The target was the UPF0398 protein LCK_00599 from Leuconostoc citreum, and the site was a helical surface mixing hydrophobic, polar and charged side chains.

Target sequence: MSRLWITGYRSYEIGTFGDKDPKILVMKYAIKQLVRQQLENGLEWVLTGGQLGVEQWTIEVVLALKKDWPMLKVAMMLPFEDFGSQWQPNSQSKLQVLKQGVDFVDSVSHATYQGPGQLQNYQAFMLNHTDAALLFYDPEFEGKAKYDYKIIQQHQRKTPYPLTLIDMDQLQDYATTYSEQQAENDFFE

Starting nanobody (VHH): QLQLVESGGGLVQAGGSMRLSCAASRNFGFNWMGWHRQAPGKQRELVAKISSGGTDYADSVKGRFTISRDNTKNTVYLQMNSLKVEDTAVYYCAAAGLFSSREYWGQGTQVTVSS

Computed backbone of the complex, before any changes:
């Protein structure tokens, strides 16, 4: 598969504070391991949005991976033109830095926000321009990614579209692996 | 699977000190670790909790008890000073993972404070 849609929890949905929050470190570790696995399977493009949380963390991880995998590319697709305009100034600045770093950025709607139809068109665009999805979401711990989960399942009824769903138990497995590796590294330094 | 093992309990005279230890069987990636206690005929209550965001204590133990963690040994400690008879309880170690809703509990260690 050559084009992977990655999305999931917003940072505020999992209670994360600051760039050094352990949950963020583990989430980035998980994204890194999963993207690396797909690189050996022909991954060329990661497509994601600009949303706080998994989407922005994905961009950060992929930009770091490009140093060792220069063929890997990342696109930031936004649902509408004024996306993030109501965020706090630090969050708006971070979004602009990420836009400058990605290989491609554009909005699916070239208008400002007008309603939920733009979000539905965004989801359709993402499905139609990717071969598979990686979704950080647990149906027992609802968040806004529930809408992405629903639309992916509907798409799967019409065409083969692999979905990798990472729930909270799998995230905890990543947390354990990450923590054990960090303890091992500290020991050998 | 994660196991929590308490140690350090026993008998102590009022005004004395005691240190409890709780060793985790692996470096699980904890959100928090802490101590609860259950006195005879009473409900289990939080005593102290430690996370990356700091420490939290029950009002009844503030200033007398101190929780600390040794990340290199996956161990949390409860230093109990100025012990009172009302501190008599079974003390349980508890922990939660960063993303798990499940809480893990030790078997408990008896602390008995005699007058």
């Amino acid at each position: 598969m050559s084009r992977l849609w990655i999305t999931g929890y917003r940072s505020y949905e999992i209670g994360t504070f600051g760039d050094k929050d352990p949950k963020i470190l583990v989430m980035k570790y998980a994204i890194k391991q999963l993207v690396r696995q797909q690189l050996e399977n022909g991954l060329e493009w990661v497509l994601t949005g600009g949303q706080l949380g998994v989407e922005q963390w994905t961009i950060e991880v992929v930009l770091a991976l490009k140093k060792d995998w220069p063929m890997l590319k990342v696109a930031m697709m936004l649902p509408f033109e004024d996306f993030g305009s109501q965020w706090q100034p630090n969050s708006q600045s971070k979004l602009q830095v990420l836009k400058q770093g990605v290989d491609f950025v554009d909005s699916v709607s070239h208008a400002t926000y007008q309603g939920p139809g733009q979000l539905q068109n965004y989801q359709a665009f993402m499905l139609n321009h990717t071969d598979a999805a990686l979704l950080f979401y647990d149906p027992e711990f609802e968040g806004k990614a529930k809408y992405d989960y629903k639309i992916i399942q509907q798409h799967q009824r019409k065409t083969p579209y692999p979905l990798t769903l990472i729930d909270m138990d799998q995230l905890q497995d990543y947390a354990t692996t990450y923590s054990e590796q960090q303890a091992e590294n500290d020991f050998f330094e | 699977q994660l196991q929590l093992v308490e140690s350090g309990g026993g008998l102590v005279q009022a005004g004395g000190s005691m240190r409890l230890s709780c060793a985790a069987s692996r470096n699980f990636g904890f959100n928090w670790m802490g101590w609860h206690r259950q006195a005879p005929g009473k409900q289990r209550e939080l005593v102290a909790k430690i996370s990356s965001g700091g420490t939290d204590y029950a009002d009844s133990v503030k200033g007398r008890f101190t929780i600390s963690r040794d990340n290199t040994k996956n161990t949390v400690y409860l230093q109990m000073n100025s012990l009172k008879v009302e501190d008599t309880a079974v003390y349980y170690c508890a922990a939660a993972g960063l993303f798990s809703s499940r809480e893990y509990w030790g078997q408990g260690t008896q602390v008995t404070v005699s007058s």

All structures and binding effects here were computed, not measured. Residues are numbered sequentially along each chain, without an antibody scheme, and edits always refer to the binder.

At the start, the binder's CDR1 lay along target Q172, T176, S179 and E180, while CDR3 met target P22, K23, V26, M168, L171, Q172 and A175. Each trial was made on the best design so far, called the template, and compared with it.

When R26K, L98T and F99L were introduced into the template, predicted binding declined sharply. Binder R26 had formed a salt bridge with target E180, L98 had rested on target P22 and K23, and F99 had sat among target K23, V26, M168, L171, Q172 and A175. The variant could not be placed reliably. Smaller CDR3 side chains may have underfilled this largely hydrophobic pocket.

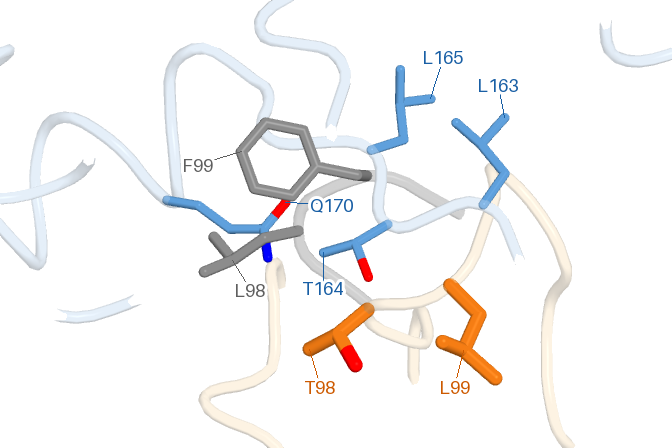
F99L and L98T near target L163, T164, L165 and Q170, with the old binder overlaid on the new pose, old side chains gray, new ones orange and target residues blue. Dashes in these pictures mark polar contacts in a single prediction; a bond that most other predictions lack is treated as absent in the text.

R26H, G29H and L98W were predicted to make the nanobody a much looser binder than the template. The backbones of binder G29 and L98 had both hydrogen-bonded to target Q172, and no dependable binding mode remained. Added bulk around that glutamine was a possible cause, as was losing the arginine.

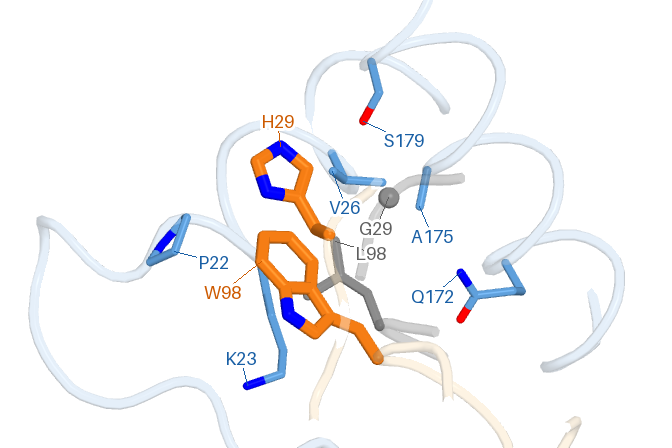
L98W and G29H with target P22, K23, V26, Q172, A175 and S179.

Introducing G29R, L98E and S100K gave a large decline in predicted binding. Binder S100 had only grazed target Q172, whereas the other two positions had been closely engaged. The modelled complex was too uncertain to read, but long charged side chains plausibly fitted poorly there.

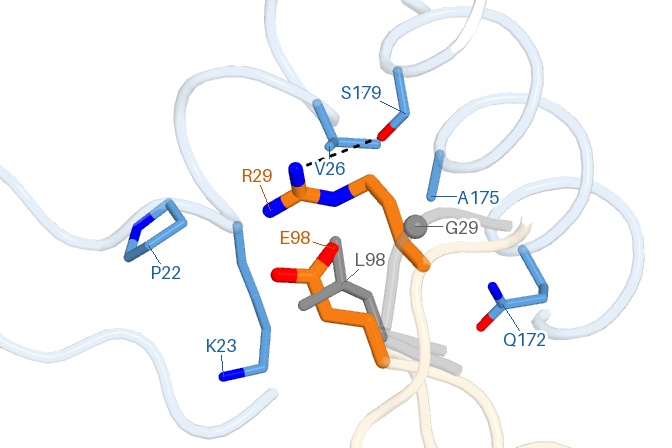
L98E and G29R with target P22, K23, V26, Q172, A175 and S179.

The G29Q variant was expected to bind far less strongly. This single CDR1 edit was enough to leave the binder without a credible placement. Glycine, having no side chain, presumably let the loop come close enough to hydrogen-bond to target Q172.

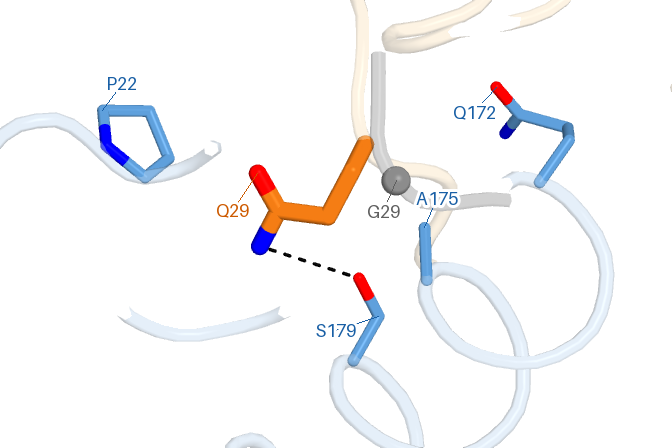
G29Q with target P22, Q172, A175 and S179.

When F28Y and N31E went into CDR1, predicted binding improved, and the variant became the template. Binder Y28 kept the phenylalanine's contacts with target Q172 and T176 and added a backbone-to-backbone hydrogen bond with the latter. Binder N31 had lacked a steady partner, while E31 formed a salt bridge with target K23. Either edit, or both, could have supplied the gain.

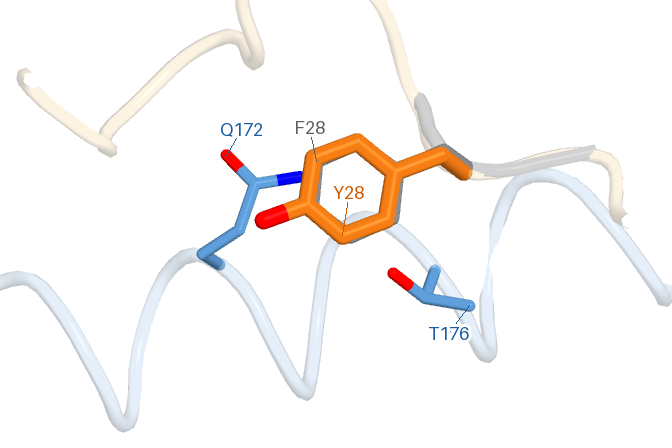
F28Y with target Q172 and T176.

S100K was predicted to make the binder neither tighter nor looser, and the template stayed. In CDR3, the lysine lost the serine's backbone hydrogen bond to target Q172, but lay along target M168, D169 and Q172 and formed a salt bridge with D169. These changes may have cancelled out.

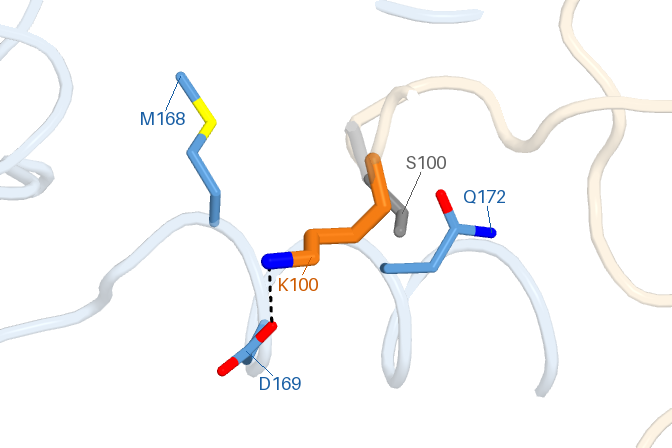
S100K with target M168, D169 and Q172.

Introducing Y28F, S52I and G97L brought a decline in predicted binding. Binder I52, in CDR2, and L97, in CDR3, pressed against target P22 and Q172 respectively, which their predecessors had only brushed. However, binder position 28 lost its backbone-to-backbone bond with target T176, and G29 lost its bond to target Q172. The added packing apparently did not compensate.

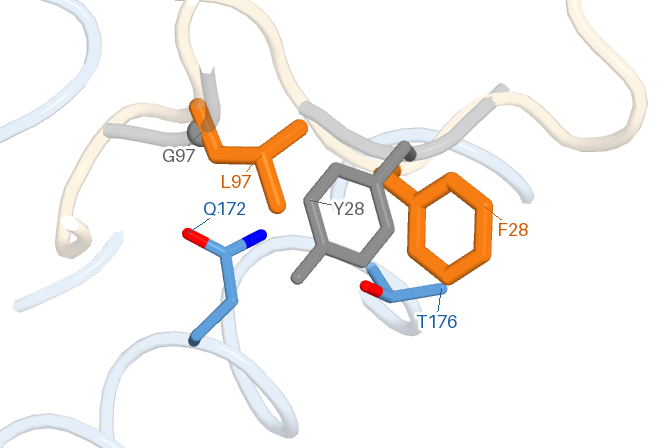
Y28F and G97L with target Q172 and T176.

The variant with Y28T and G97Q was predicted to bind less strongly. Binder T28 touched target T176 but no longer hydrogen-bonded to it, and Q97 leaned on target Q172. Binder G29 again lost its hydrogen bond, suggesting that CDR1 was less well seated.

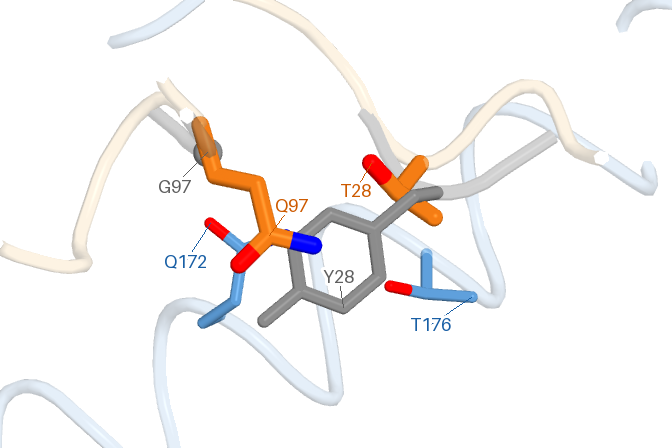
Y28T and G97Q with target Q172 and T176.

When R26Y was introduced, predicted binding improved slightly, and the edit joined the template. The tyrosine, in CDR1, rested on target T176 as the arginine had, but gave up the salt bridge with target E180. That charge pair seemed dispensable, although the contacts did not explain the gain.

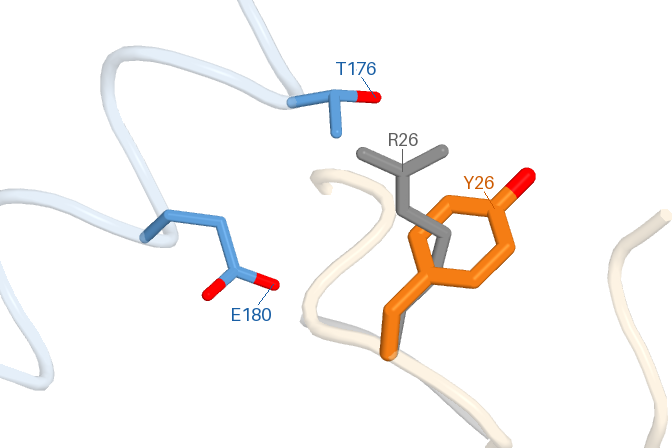
R26Y with target T176 and E180.

Y28S, G29A and S101G were expected to loosen binding greatly. Binder S28 hydrogen-bonded to target T176 but lost the tyrosine's hold on target Q172, and binder Y26 and N27 lost packing along the same helix. Binder A29 kept its bond to target Q172 and added one to S179, while position 101 had no steady contact before or after. The new bonds apparently could not replace the lost CDR1 contacts.

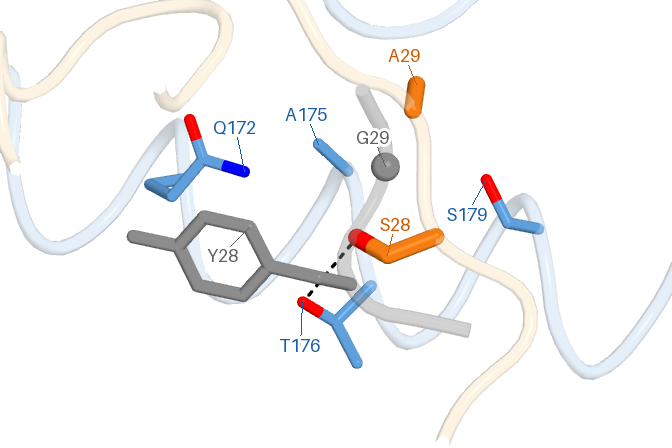
Y28S and G29A with target Q172, A175, T176 and S179.

Introducing G97L, S100K and S101P produced a steep decline in predicted binding. Each new side chain found a partner: L97 met target Q172, K100 paired with target D169, and P101 touched target F141. Yet binder Y28 lost both its hydrogen bond and its packing with target Q172, so the altered CDR3 may have displaced CDR1.

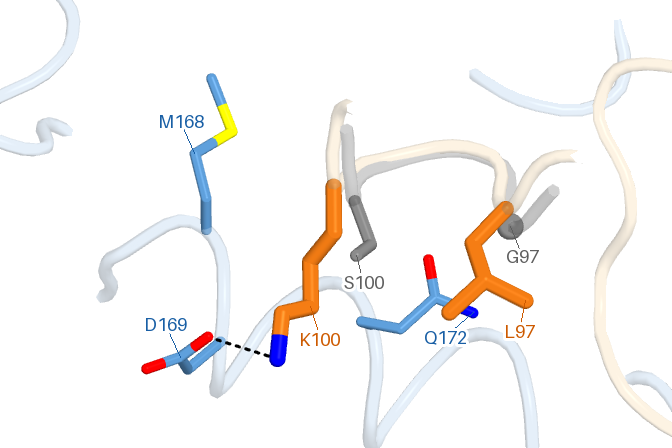
S100K and G97L with target M168, D169 and Q172.

The Y28S variant was computed to bind much less strongly. The serine kept backbone hydrogen bonds to target Q172 and T176 but lost the packing on Q172 and the backbone-to-backbone bond with T176. Neighbouring binder N27 also came away from target S179 and E180. This isolated edit suggested that the aromatic ring helped seat the whole loop.

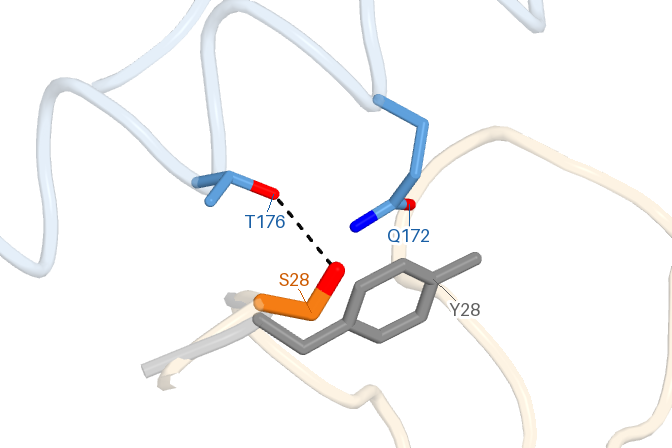
Y28S with target Q172 and T176.

When G29M and F99K entered the template, predicted binding fell steeply. The glycine's bond to target Q172 and the phenylalanine's pocket contacts gave way to an unreliable model. Crowding at binder position 29 and the cost of burying a charge at 99 were both plausible causes.

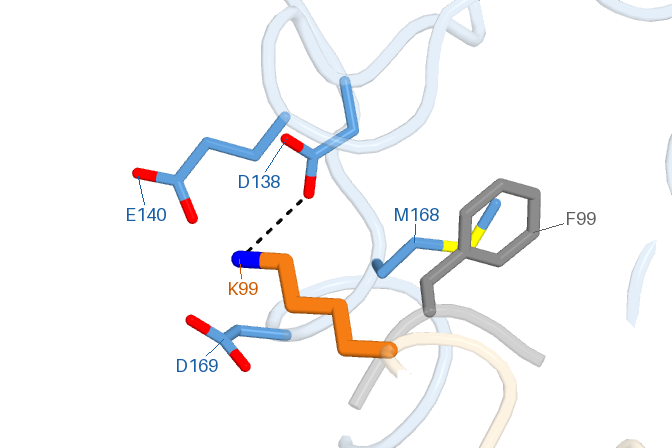
F99K near target D138, E140, M168 and D169, with the old binder overlaid on the new pose.

G29A, F99Y and S100Y were predicted to make for a far looser binder. All three positions had contacted target Q172, and the variant had no trustworthy arrangement on the target. A hydroxyl may have been unwelcome in the hydrophobic pocket, but the edits could not be separated.

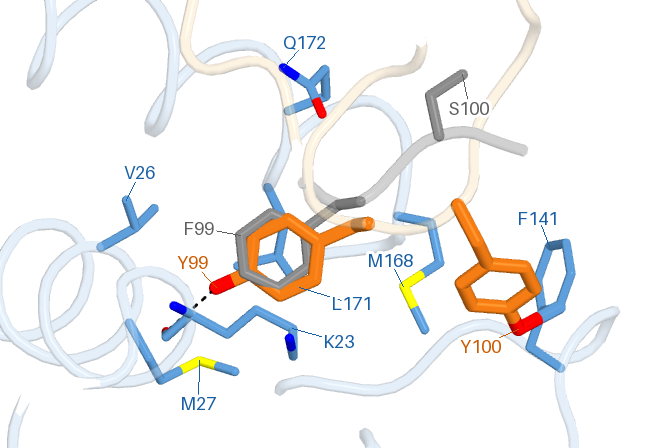
F99Y and S100Y with target K23, V26, M27, F141, M168, L171 and Q172.

Introducing G97R, L98W and F99W led to a large drop in predicted binding. Three consecutive CDR3 residues beside target Q172 grew at once, and their new contacts could not be assigned with confidence. The loop may have become too bulky for the site.

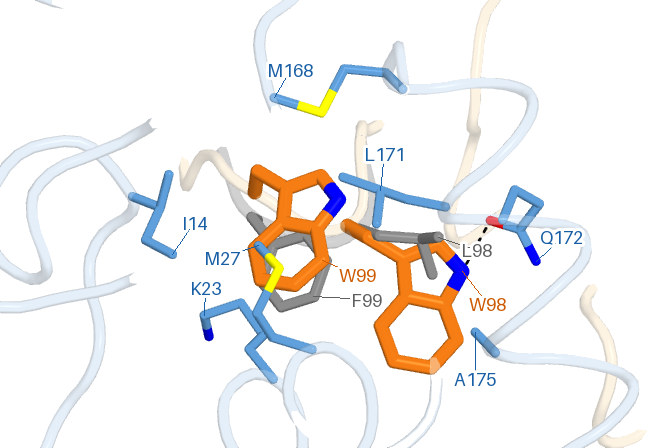
F99W and L98W near target I14, K23, M27, M168, L171, Q172 and A175, with the old binder overlaid on the new pose.

The variant with S52W and F99W was expected to bind about as strongly as the template, and was not kept. Binder W99 stayed in the pocket, reaching target I14 and M27 while leaving A175, and W52 spread from target P22 to F17, K20 and D21. Binder E31 and L98 both lost contact with target K23, perhaps offsetting the extra packing. The pocket thus appeared able to accept a larger aromatic ring.

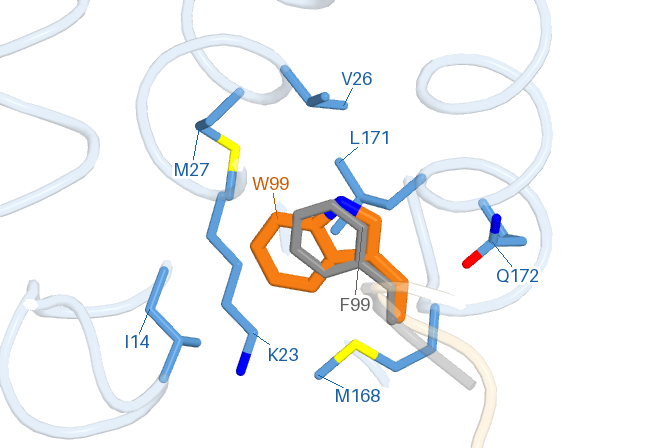
F99W with target I14, K23, V26, M27, M168, L171 and Q172.

When G53A, S100K and E103T were introduced, predicted binding improved slightly, making this the template. Binder K100 added packing on target M168 and D169 and a salt bridge with the latter. Binder positions 53, in CDR2, and 103, in CDR3, had no steady contacts before or after. Since S100K alone had been neutral on an earlier template, the salt bridge did not by itself explain the gain.

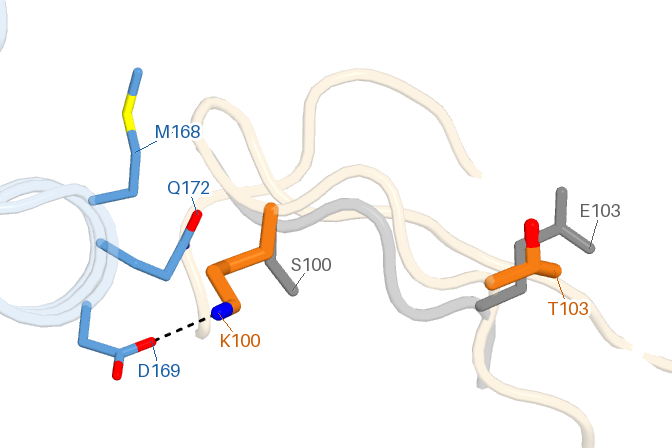
S100K and E103T with target M168, D169 and Q172.

G97L and R102G were predicted to make the binder much looser. Position 102 had no steady contact in either form, while binder L97 settled against target Q172. Binder Y28 lost its packing on that glutamine, and E31 lost its salt bridge with target K23. The leucine may have competed with CDR1 for room, or the new glycine may have made CDR3 too flexible.

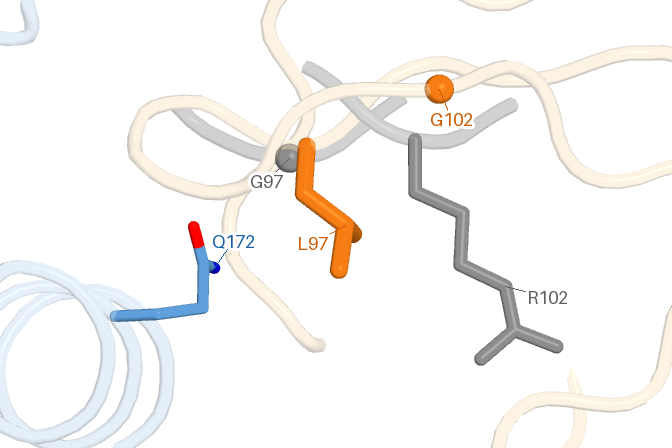
G97L and R102G with target Q172.

The best design overall carried R26Y, F28Y, N31E, G53A, S100K and E103T. It was predicted to bind far better than the start, with a confidently modelled interface.

Final sequence: QLQLVESGGGLVQAGGSMRLSCAASYNYGFEWMGWHRQAPGKQRELVAKISSAGTDYADSVKGRFTISRDNTKNTVYLQMNSLKVEDTAVYYCAAAGLFKSRTYWGQGTQVTVSS

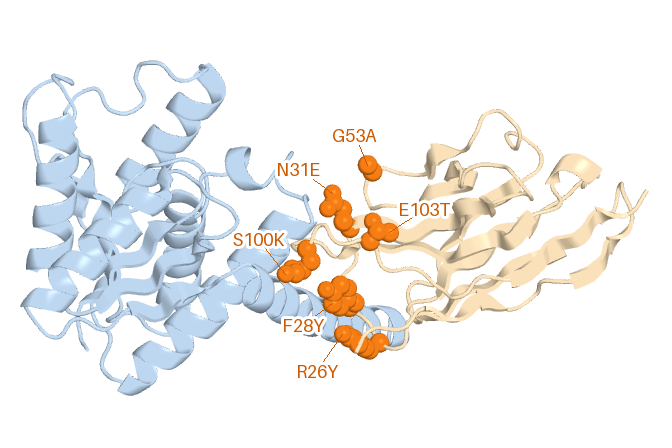
The whole final complex, with the target pale blue, the binder pale orange and side chains that differ from the start as orange spheres.

The predictions favored a binder that surrounded target Q172 with backbone hydrogen bonds from positions 28, 29, 98 and 99. In CDR1, that meant an aromatic residue at 28 and glycine at 29. In CDR3, it meant leucine at 98, against target P22 and K23, and phenylalanine or possibly tryptophan at 99, in the pocket lined by target V26, M168 and L171. At the edges, the favored design had tyrosine at 26 on target T176, glutamate at 31 facing target K23, and lysine at 100 facing target D169, though their individual benefits were slight or unresolved.

The predictions disfavored small polar residues at binder position 28 and added side chains at 29. Variants that enlarged G97, replaced L98, or put leucine, lysine or tyrosine at 99 also fared poorly, always alongside other edits. Extra contacts did not improve predicted binding when they came at the expense of CDR1's hold on target Q172.